The target, succinate dehydrogenase assembly factor 1 from Cutaneotrichosporon mitochondria: MARTGLQKEVIELYRQGVRNAMSKAPDQRQAFLIHLRYNFHHPPLTSRDFTAVEFQIRKFRRTLEMLSQPSTQRIGLSQDMRDWWANEVERAHARATITEMKKAKAASS

The starting design, a 72-residue minibinder: MEEFEFTDEMKEVMEQMMEIVMDSPEGDIEEVEEKIDKLIEKGSKKNPEYVIFYIMIAKDLKDISKLLYKLS

Folding the sequences together gives this model.
Amino acid sequence: MARTGLQKEVIELYRQGVRNAMSKAPDQRQAFLIHLRYNFHHPPLTSRDFTAVEFQIRKFRRTLEMLSQPSTQRIGLSQDMRDWWANEVERAHARATITEMKKAKAASS
Amino acid sequence: MEEFEFTDEMKEVMEQMMEIVMDSPEGDIEEVEEKIDKLIEKGSKKNPEYVIFYIMIAKDLKDISKLLYKLS
Repeated sequence: MARTGLQKEVIELYRQGVRNAMSKAPDQRQAFLIHLRYNFHHPPLTSRDFTAVEFQIRKFRRTLEMLSQPSTQRIGLSQDMRDWWANEVERAHARATITEMKKAKAASS
Repeated sequence: MEEFEFTDEMKEVMEQMMEIVMDSPEGDIEEVEEKIDKLIEKGSKKNPEYVIFYIMIAKDLKDISKLLYKLS
């Protein structure tokens, strides 16, 4: 019961962050999405207790408020964020390749 | 001038993924993951160039769905 409300809050914040990133000029949308996801994963949400998760949610909300300020229409990325994103792209490519192989195998039957 | 661009179609797919998770907050994790995977498949057929971003967002949403299941 209580965890359902917390999960809804996390999802809603994530949704708001993605919506904000997509509202930026086309050449900035990727940068805002990277920034959002970087902060969501640093530190990563661990599932050990509600107090730790609540603290991370408050911190994430603060970040979202900063990114959503009307004056914040362009941002730069730190080298740490760029390096992290490159690894994320690599991981997503690997997952996409596995999915493609599974689909091709099923279709060829 | 010709740069990678996040389109309204990509926004729509990402929004639908988030709605799937929001509609099943206590829900069956396997059902949520199955619905998201089907949505990615549909989106990828229409716009194959967005598959990487769909996979990234889907991974985050699946992790959020599992988060509070583990807090019990």

The site lay mostly on the target's helices. The binder's first helix covered target Ile11, Val18 and Met22 and formed salt bridges with Arg15 and Arg19, while the loop before it met target Arg29. The binder's third helix ran from target Trp85 and Ala92 past Tyr14 and Phe40, and its tail reached target Leu45, Phe50 and Val53.

All structures and binding outcomes described here were computed, and none was measured. Each trial altered the incumbent, the best binder up to that point, and was compared with it.

## Trial 1: Met18 and Ser65

Changing Met18 to Asp and Ser65 to Asn sent computed binding far down. In the starting design, Met18 lay against target Arg15 and Val18, and Ser65 shared a backbone hydrogen bond with target Gln7. The variant could not be placed reliably on the target. Burying a carboxylate in place of methionine may have been costly, but the substitutions were not separated.

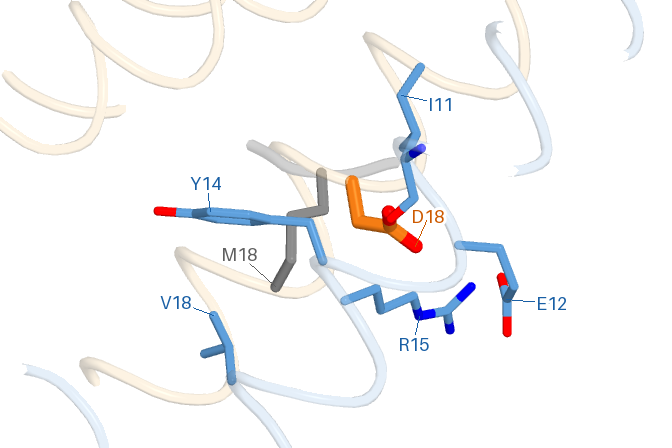
Met18 to Asp, laid onto the earlier design's pose near target Ile11, Tyr14, Arg15 and Val18, with the old side chain gray, the new one orange and target residues blue. The close-ups each come from a single predicted structure, whose polar contacts are dashed; only those that persist from model to model count as bonds in the text.

## Trial 2: Leu68

Leu68 to Phe left computed binding about level. In the binder's tail, leucine touched target Leu6 and Gln7, whereas the ring reached target Arg3, Leu6, Phe50 and Val53. This patch apparently accepted either hydrophobic side chain, and leucine stayed.

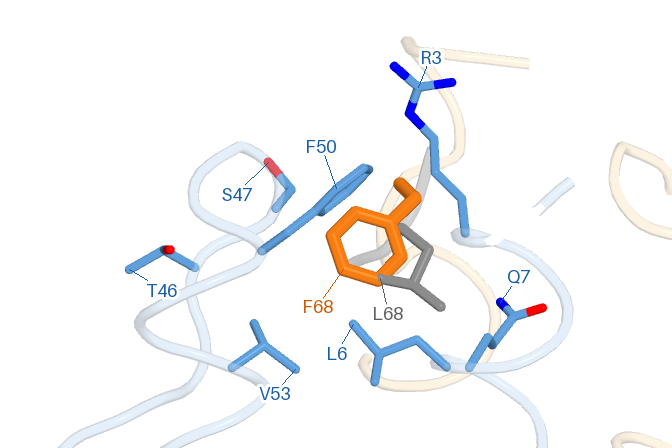
Leu68 to Phe among target Arg3, Leu6, Phe50 and Val53.

## Trial 3: Ile52 and Leu61

With Ile52 changed to Met and Leu61 to Glu, the design was far less likely to bind, by the model. Both belonged to the third helix, where Ile52 had met target Ala92 and His93, and Leu61 target Tyr14. No dependable complex emerged. A charge in Leu61's hydrophobic position was a plausible cause, though the methionine may have contributed.

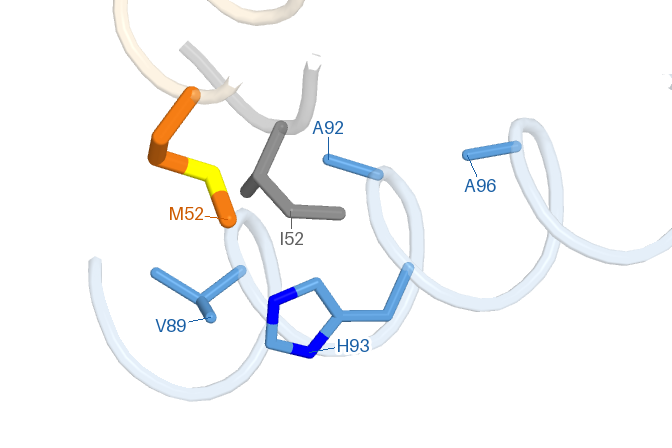
Ile52 to Met beside target Val89, Ala92, His93 and Ala96.

## Trial 4: Lys11

Lys11 to Leu came out ahead in the prediction and gave a new incumbent. Both side chains rested on target Met22 from the first helix, but leucine probably suited that nonpolar neighbor better by bringing no charge. The binder's N-terminus also gained backbone hydrogen bonds with target Gln30.

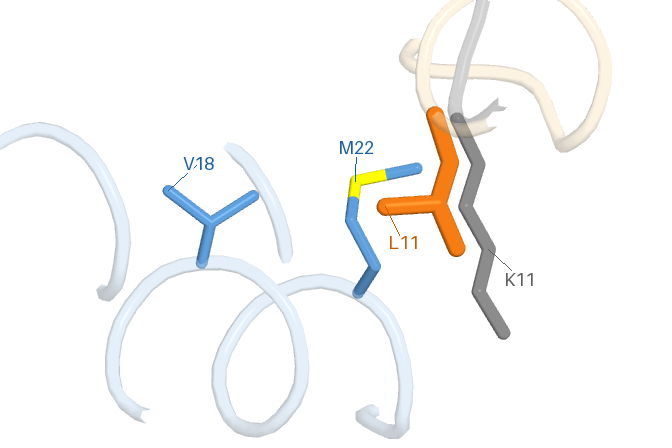
Lys11 to Leu next to target Val18 and Met22.

## Trial 5: Glu19

Shortening Glu19 to Asp made little difference to computed binding. The glutamate, in the first helix, had no lasting partner, while aspartate formed a salt bridge with target Arg15. Exposed ion pairs compete with water and often add little, which may have applied here. Glutamate was retained.

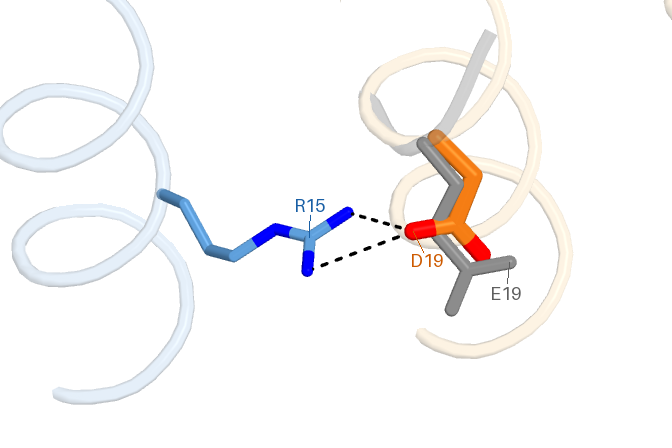
Glu19 to Asp near target Arg15.

## Trial 6: Met56

Met56 to Leu finished roughly even with the incumbent in the prediction and was not adopted. Leucine kept this third-helix position's contacts with target Arg37, Trp85 and Glu88, adding target Ala92 and a backbone hydrogen bond with Arg37. Either nonpolar chain seemed to fill the space adequately.

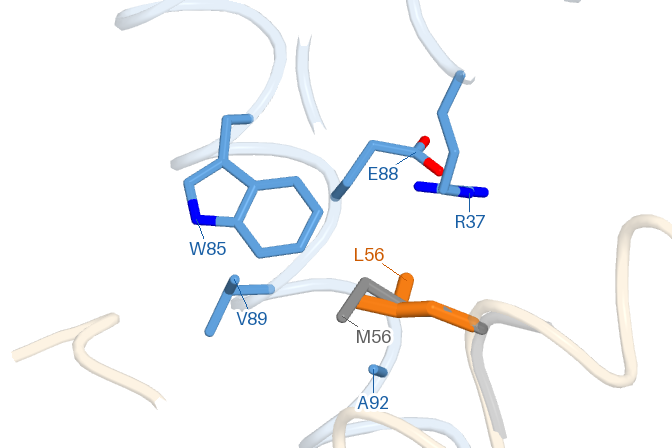
Met56 to Leu among target Arg37, Trp85, Glu88 and Ala92.

## Trial 7: Glu2

Computed binding went up when Glu2 was changed to Leu, and this variant became the incumbent. The position, in the N-terminal loop, kept its backbone hydrogen bond with target Gln30 and now also nestled against that residue and target Val89. Leucine probably covered nonpolar surface that a carboxylate suited poorly.

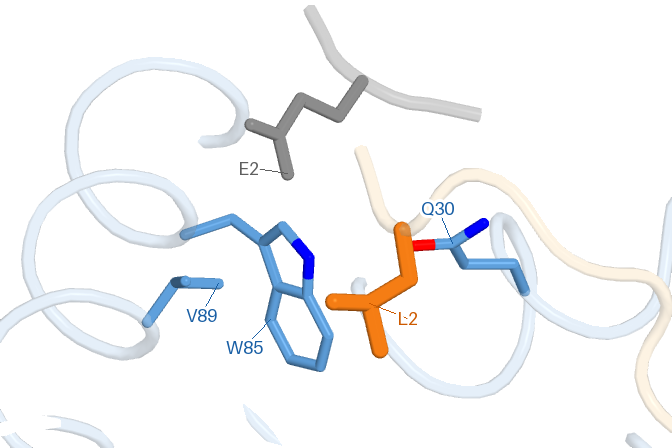
Glu2 to Leu near target Gln30, Trp85 and Val89, with the old binder laid onto the new pose.

## Trial 8: Met18

Met18 to Ile came out behind in the prediction, so methionine remained. It spanned target Ile11, Tyr14, Arg15 and Val18, whereas isoleucine held only Ile11 and Arg15. Hydrophobicity alone seemed insufficient, with the shorter, branched chain lacking methionine's reach.

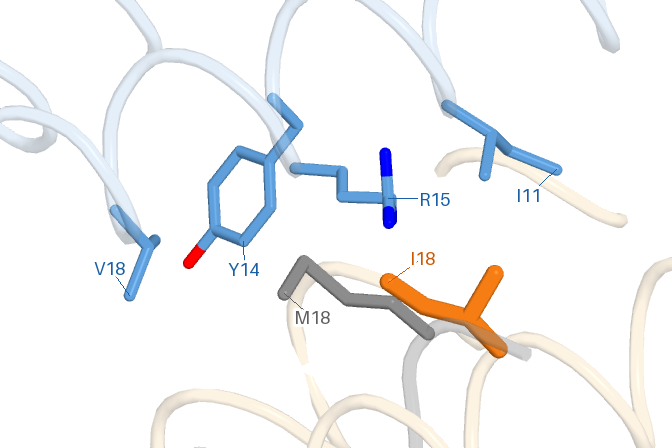
Met18 to Ile facing target Ile11, Tyr14, Arg15 and Val18.

## Trial 9: Phe6

Phe6 to Tyr made the design less likely to bind, by the model, and was dropped. Both rings, carried on the N-terminal loop, met target Met22, Arg29, Gln30 and Leu33 and kept a backbone hydrogen bond with Arg29. The added hydroxyl may have fitted poorly, and binder Asp8 lost its nearby salt bridge with target Arg29.

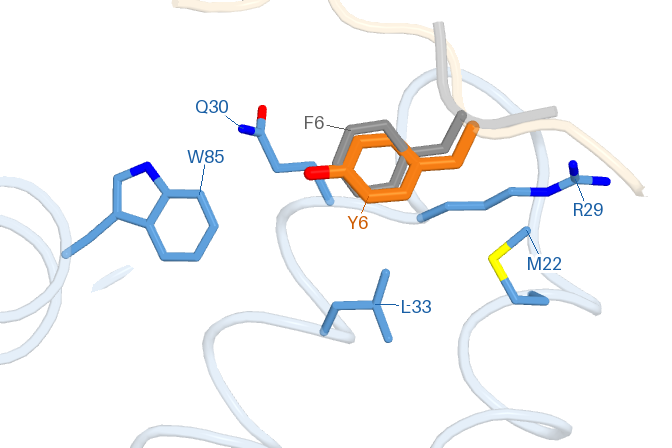
Phe6 to Tyr among target Met22, Arg29, Gln30 and Leu33.

## Trial 10: Leu67

Computed binding went down with Leu67 changed to Lys, leaving the incumbent in place. In the tail, leucine touched target Leu45 and Val53. Lysine stayed against Leu45 and hydrogen-bonded to its backbone but lost Val53, suggesting that a polar bond did not repay the lost nonpolar contact.

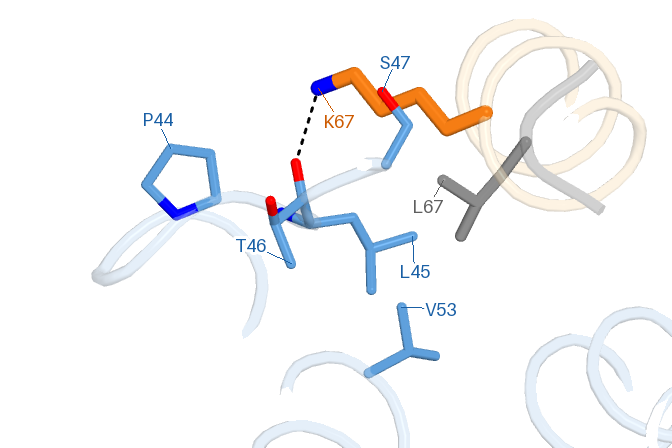
Leu67 to Lys near target Leu45 and Val53.

## Trial 11: Met10 and Ser72

Together, Met10 to Ile and Ser72 to Gln raised computed binding, and both were carried forward. Position 10, in the first helix, had no persistent target contact before or after. At the C-terminus, glutamine reached target Met1 and Arg3 where serine had held nothing steadily, and binder Leu68 also gained target Arg3. The gain could have come from the tail, from packing within the binder, or from both.

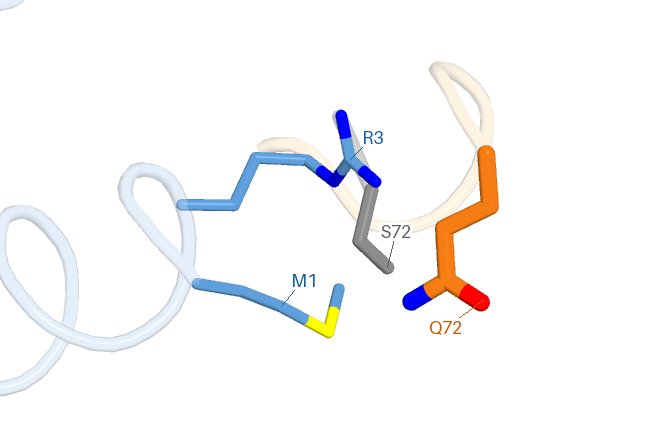
Ser72 to Gln beside target Met1 and Arg3.

## Trial 12: Thr7

Thr7 to Ala fell far behind in the prediction and was discarded. Threonine only grazed target Met22 and Arg29, and alanine actually sat more firmly against them. However, binder Phe6 lost target Met22 and its backbone hydrogen bond with target Arg29, as binder Phe4 moved in. Threonine often caps the start of a helix, so Thr7, just before the first helix, may have held the loop in register.

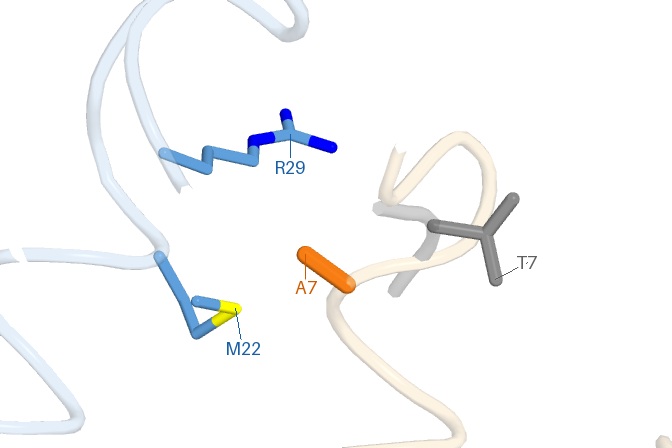
Thr7 to Ala near target Met22 and Arg29.

## Trial 13: Met14

After Met14 was changed to Val, the design was about as likely to bind, by the model, and methionine was kept. Contact between this first-helix position and target Val18 dwindled to a light touch, which suggested that it had contributed little.

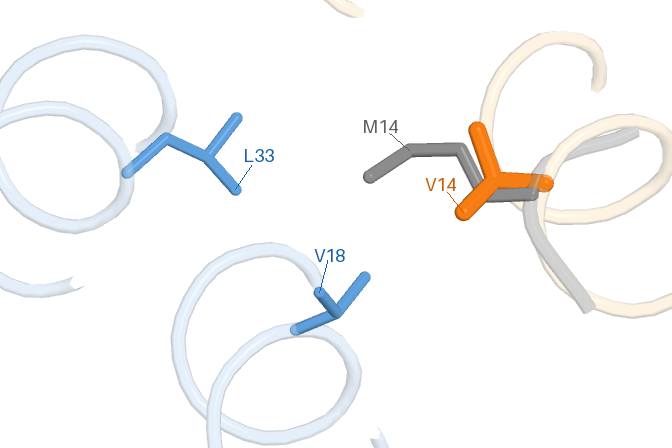
Met14 to Val near target Val18 and Leu33.

## Trial 14: Thr7 and Lys59

Combining Thr7 to Ala with Lys59 to Glu drove computed binding sharply down, and neither was kept. In the third helix, Lys59 lay against the like-charged target Arg95. Glutamate formed a salt bridge with target Arg91 but approached another like charge, target Glu88. Ala7 merely brushed target Met22 and Arg29, and binder Leu2 lost its hydrogen bond with target Gln30. Since the alanine alone had caused a large predicted loss, the glutamate's effect remained unclear.

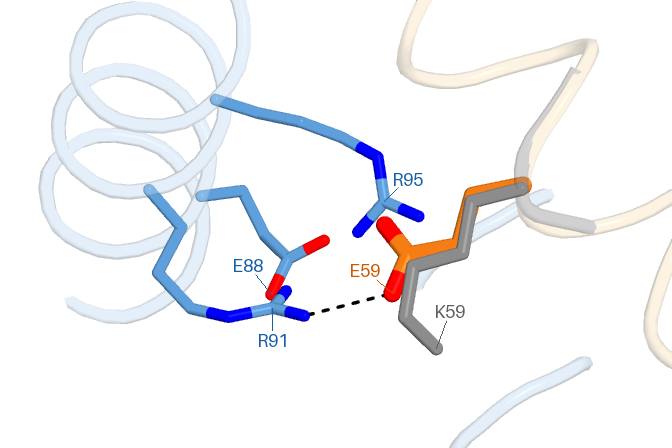
Lys59 to Glu among target Glu88, Arg91 and Arg95.

## Trial 15: Leu67

Leu67 to Val trailed the incumbent in the prediction and was set aside. Leucine by now touched target Gln7, Val10, Leu45 and Val53, while valine kept only Leu45 and lay along target Thr46 and Ser47. Like lysine, it lost Val53, so the position appeared to need both length and nonpolar character.

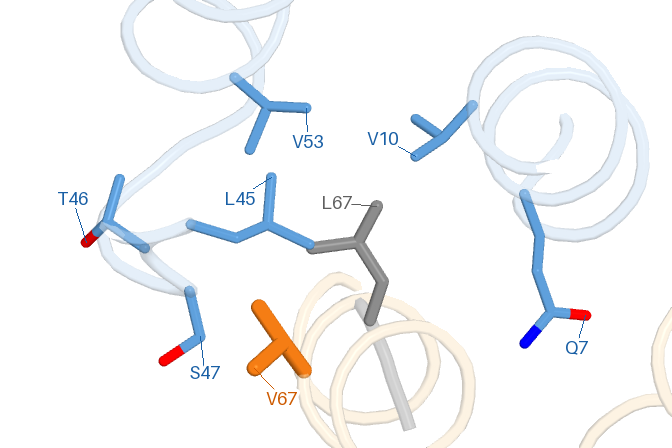
Leu67 to Val among target Gln7, Val10, Leu45, Ser47 and Val53.

## Trial 16: Phe6

Changing Phe6 to Leu lowered computed binding, and phenylalanine stayed. Leucine met the same target residues, Met22, Arg29, Gln30 and Leu33, and kept the backbone hydrogen bond, so the contacts did not explain the loss. Taken with the tyrosine result, it suggested a close fit around an unsubstituted ring.

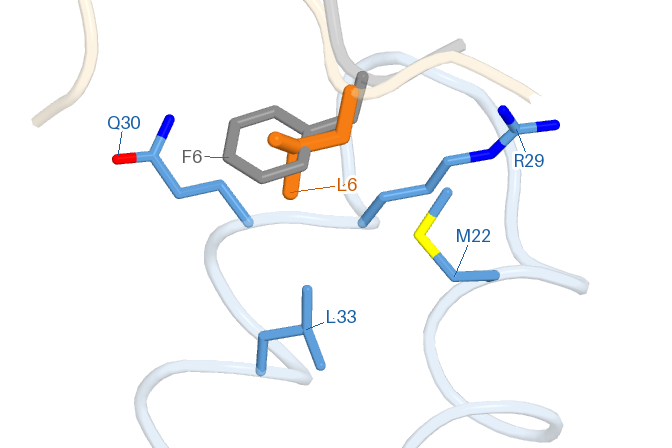
Phe6 to Leu among target Met22, Arg29, Gln30 and Leu33.

## Trial 17: Phe6 and Met18

A variant with Phe6 changed to Tyr and Met18 to Asn was much less likely to bind, by the model, and was rejected. Tyr6 made no stable target contact, and binder Phe4 took over target Met22, Gln30 and Leu33. The short, polar Asn18 kept target Arg15 but lost Ile11, Tyr14 and Val18. The drop exceeded that for tyrosine alone, suggesting that asparagine added to it.

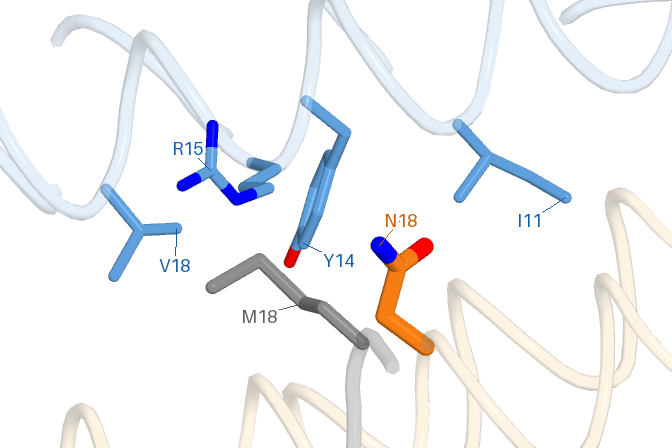
Met18 to Asn facing target Ile11, Tyr14, Arg15 and Val18.

## Trial 18: Ile64

Ile64 to Arg came out far behind in the prediction and was not retained. From the third helix, isoleucine sat among target Val10, Ile11, Tyr14 and Phe40, with a backbone hydrogen bond to target Gln7. Arginine reached target Leu45 and bonded to the backbone of Phe40, but gave up Ile11, Tyr14 and the bond to Gln7. A long, charged chain probably suited this hydrophobic cluster poorly.

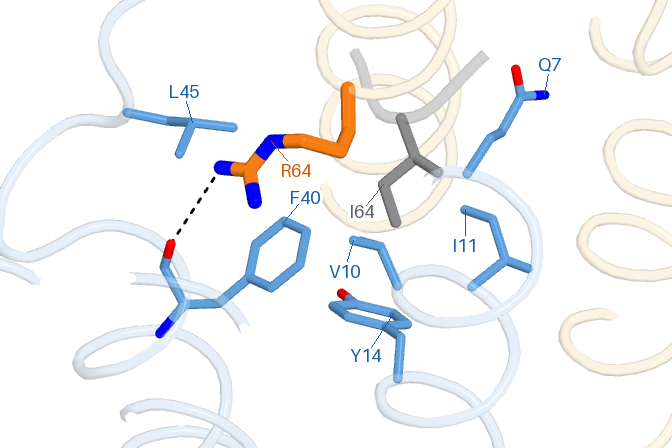
Ile64 to Arg among target Val10, Ile11, Tyr14, Phe40 and Leu45.

## The resulting design

The best design overall came from trial 11: MLEFEFTDEILEVMEQMMEIVMDSPEGDIEEVEEKIDKLIEKGSKKNPEYVIFYIMIAKDLKDISKLLYKLQ

It carried Glu2 to Leu, Met10 to Ile, Lys11 to Leu and Ser72 to Gln. It came out far ahead of the starting design in the prediction, with a confidently modelled interface.

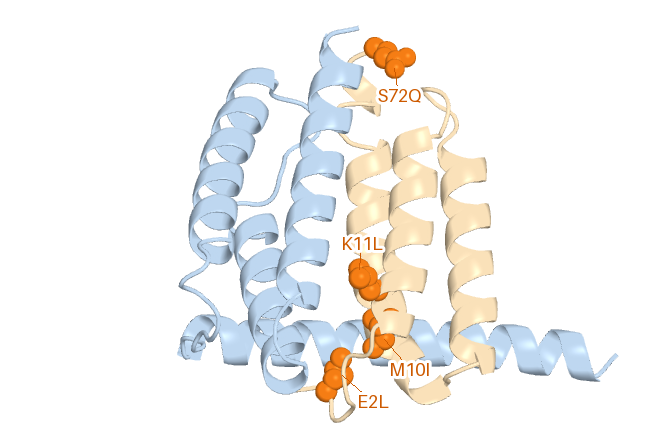
The whole final complex, with the target pale blue, the binder pale orange and side chains that differ from the start as orange spheres.

The predictions favored a binder that covered the target's nonpolar patches with well-fitted side chains. That meant phenylalanine at binder position 6 against target Met22 and Leu33, methionine at 18 across target Ile11, Tyr14 and Val18, isoleucine at 64 by target Val10 and Phe40, and leucine at 67 between target Leu45 and Val53. Leucine was preferred to the original charged residues at binder positions 2 and 11, and threonine to alanine at 7. Binder positions 14, 19, 56 and 68 tolerated the alternatives tried.

Binder Asp60 bonded to target Tyr14, Arg37 and His41, and binder Glu15 paired with target Arg15 and Arg19, though neither was varied. The predictions argued against putting charges into the hydrophobic contacts, shortening the side chains at binder positions 6, 18 and 67, or disturbing the loop around Phe6 and Thr7. They also showed no reward for a new hydrogen bond or salt bridge that came at the expense of nonpolar packing.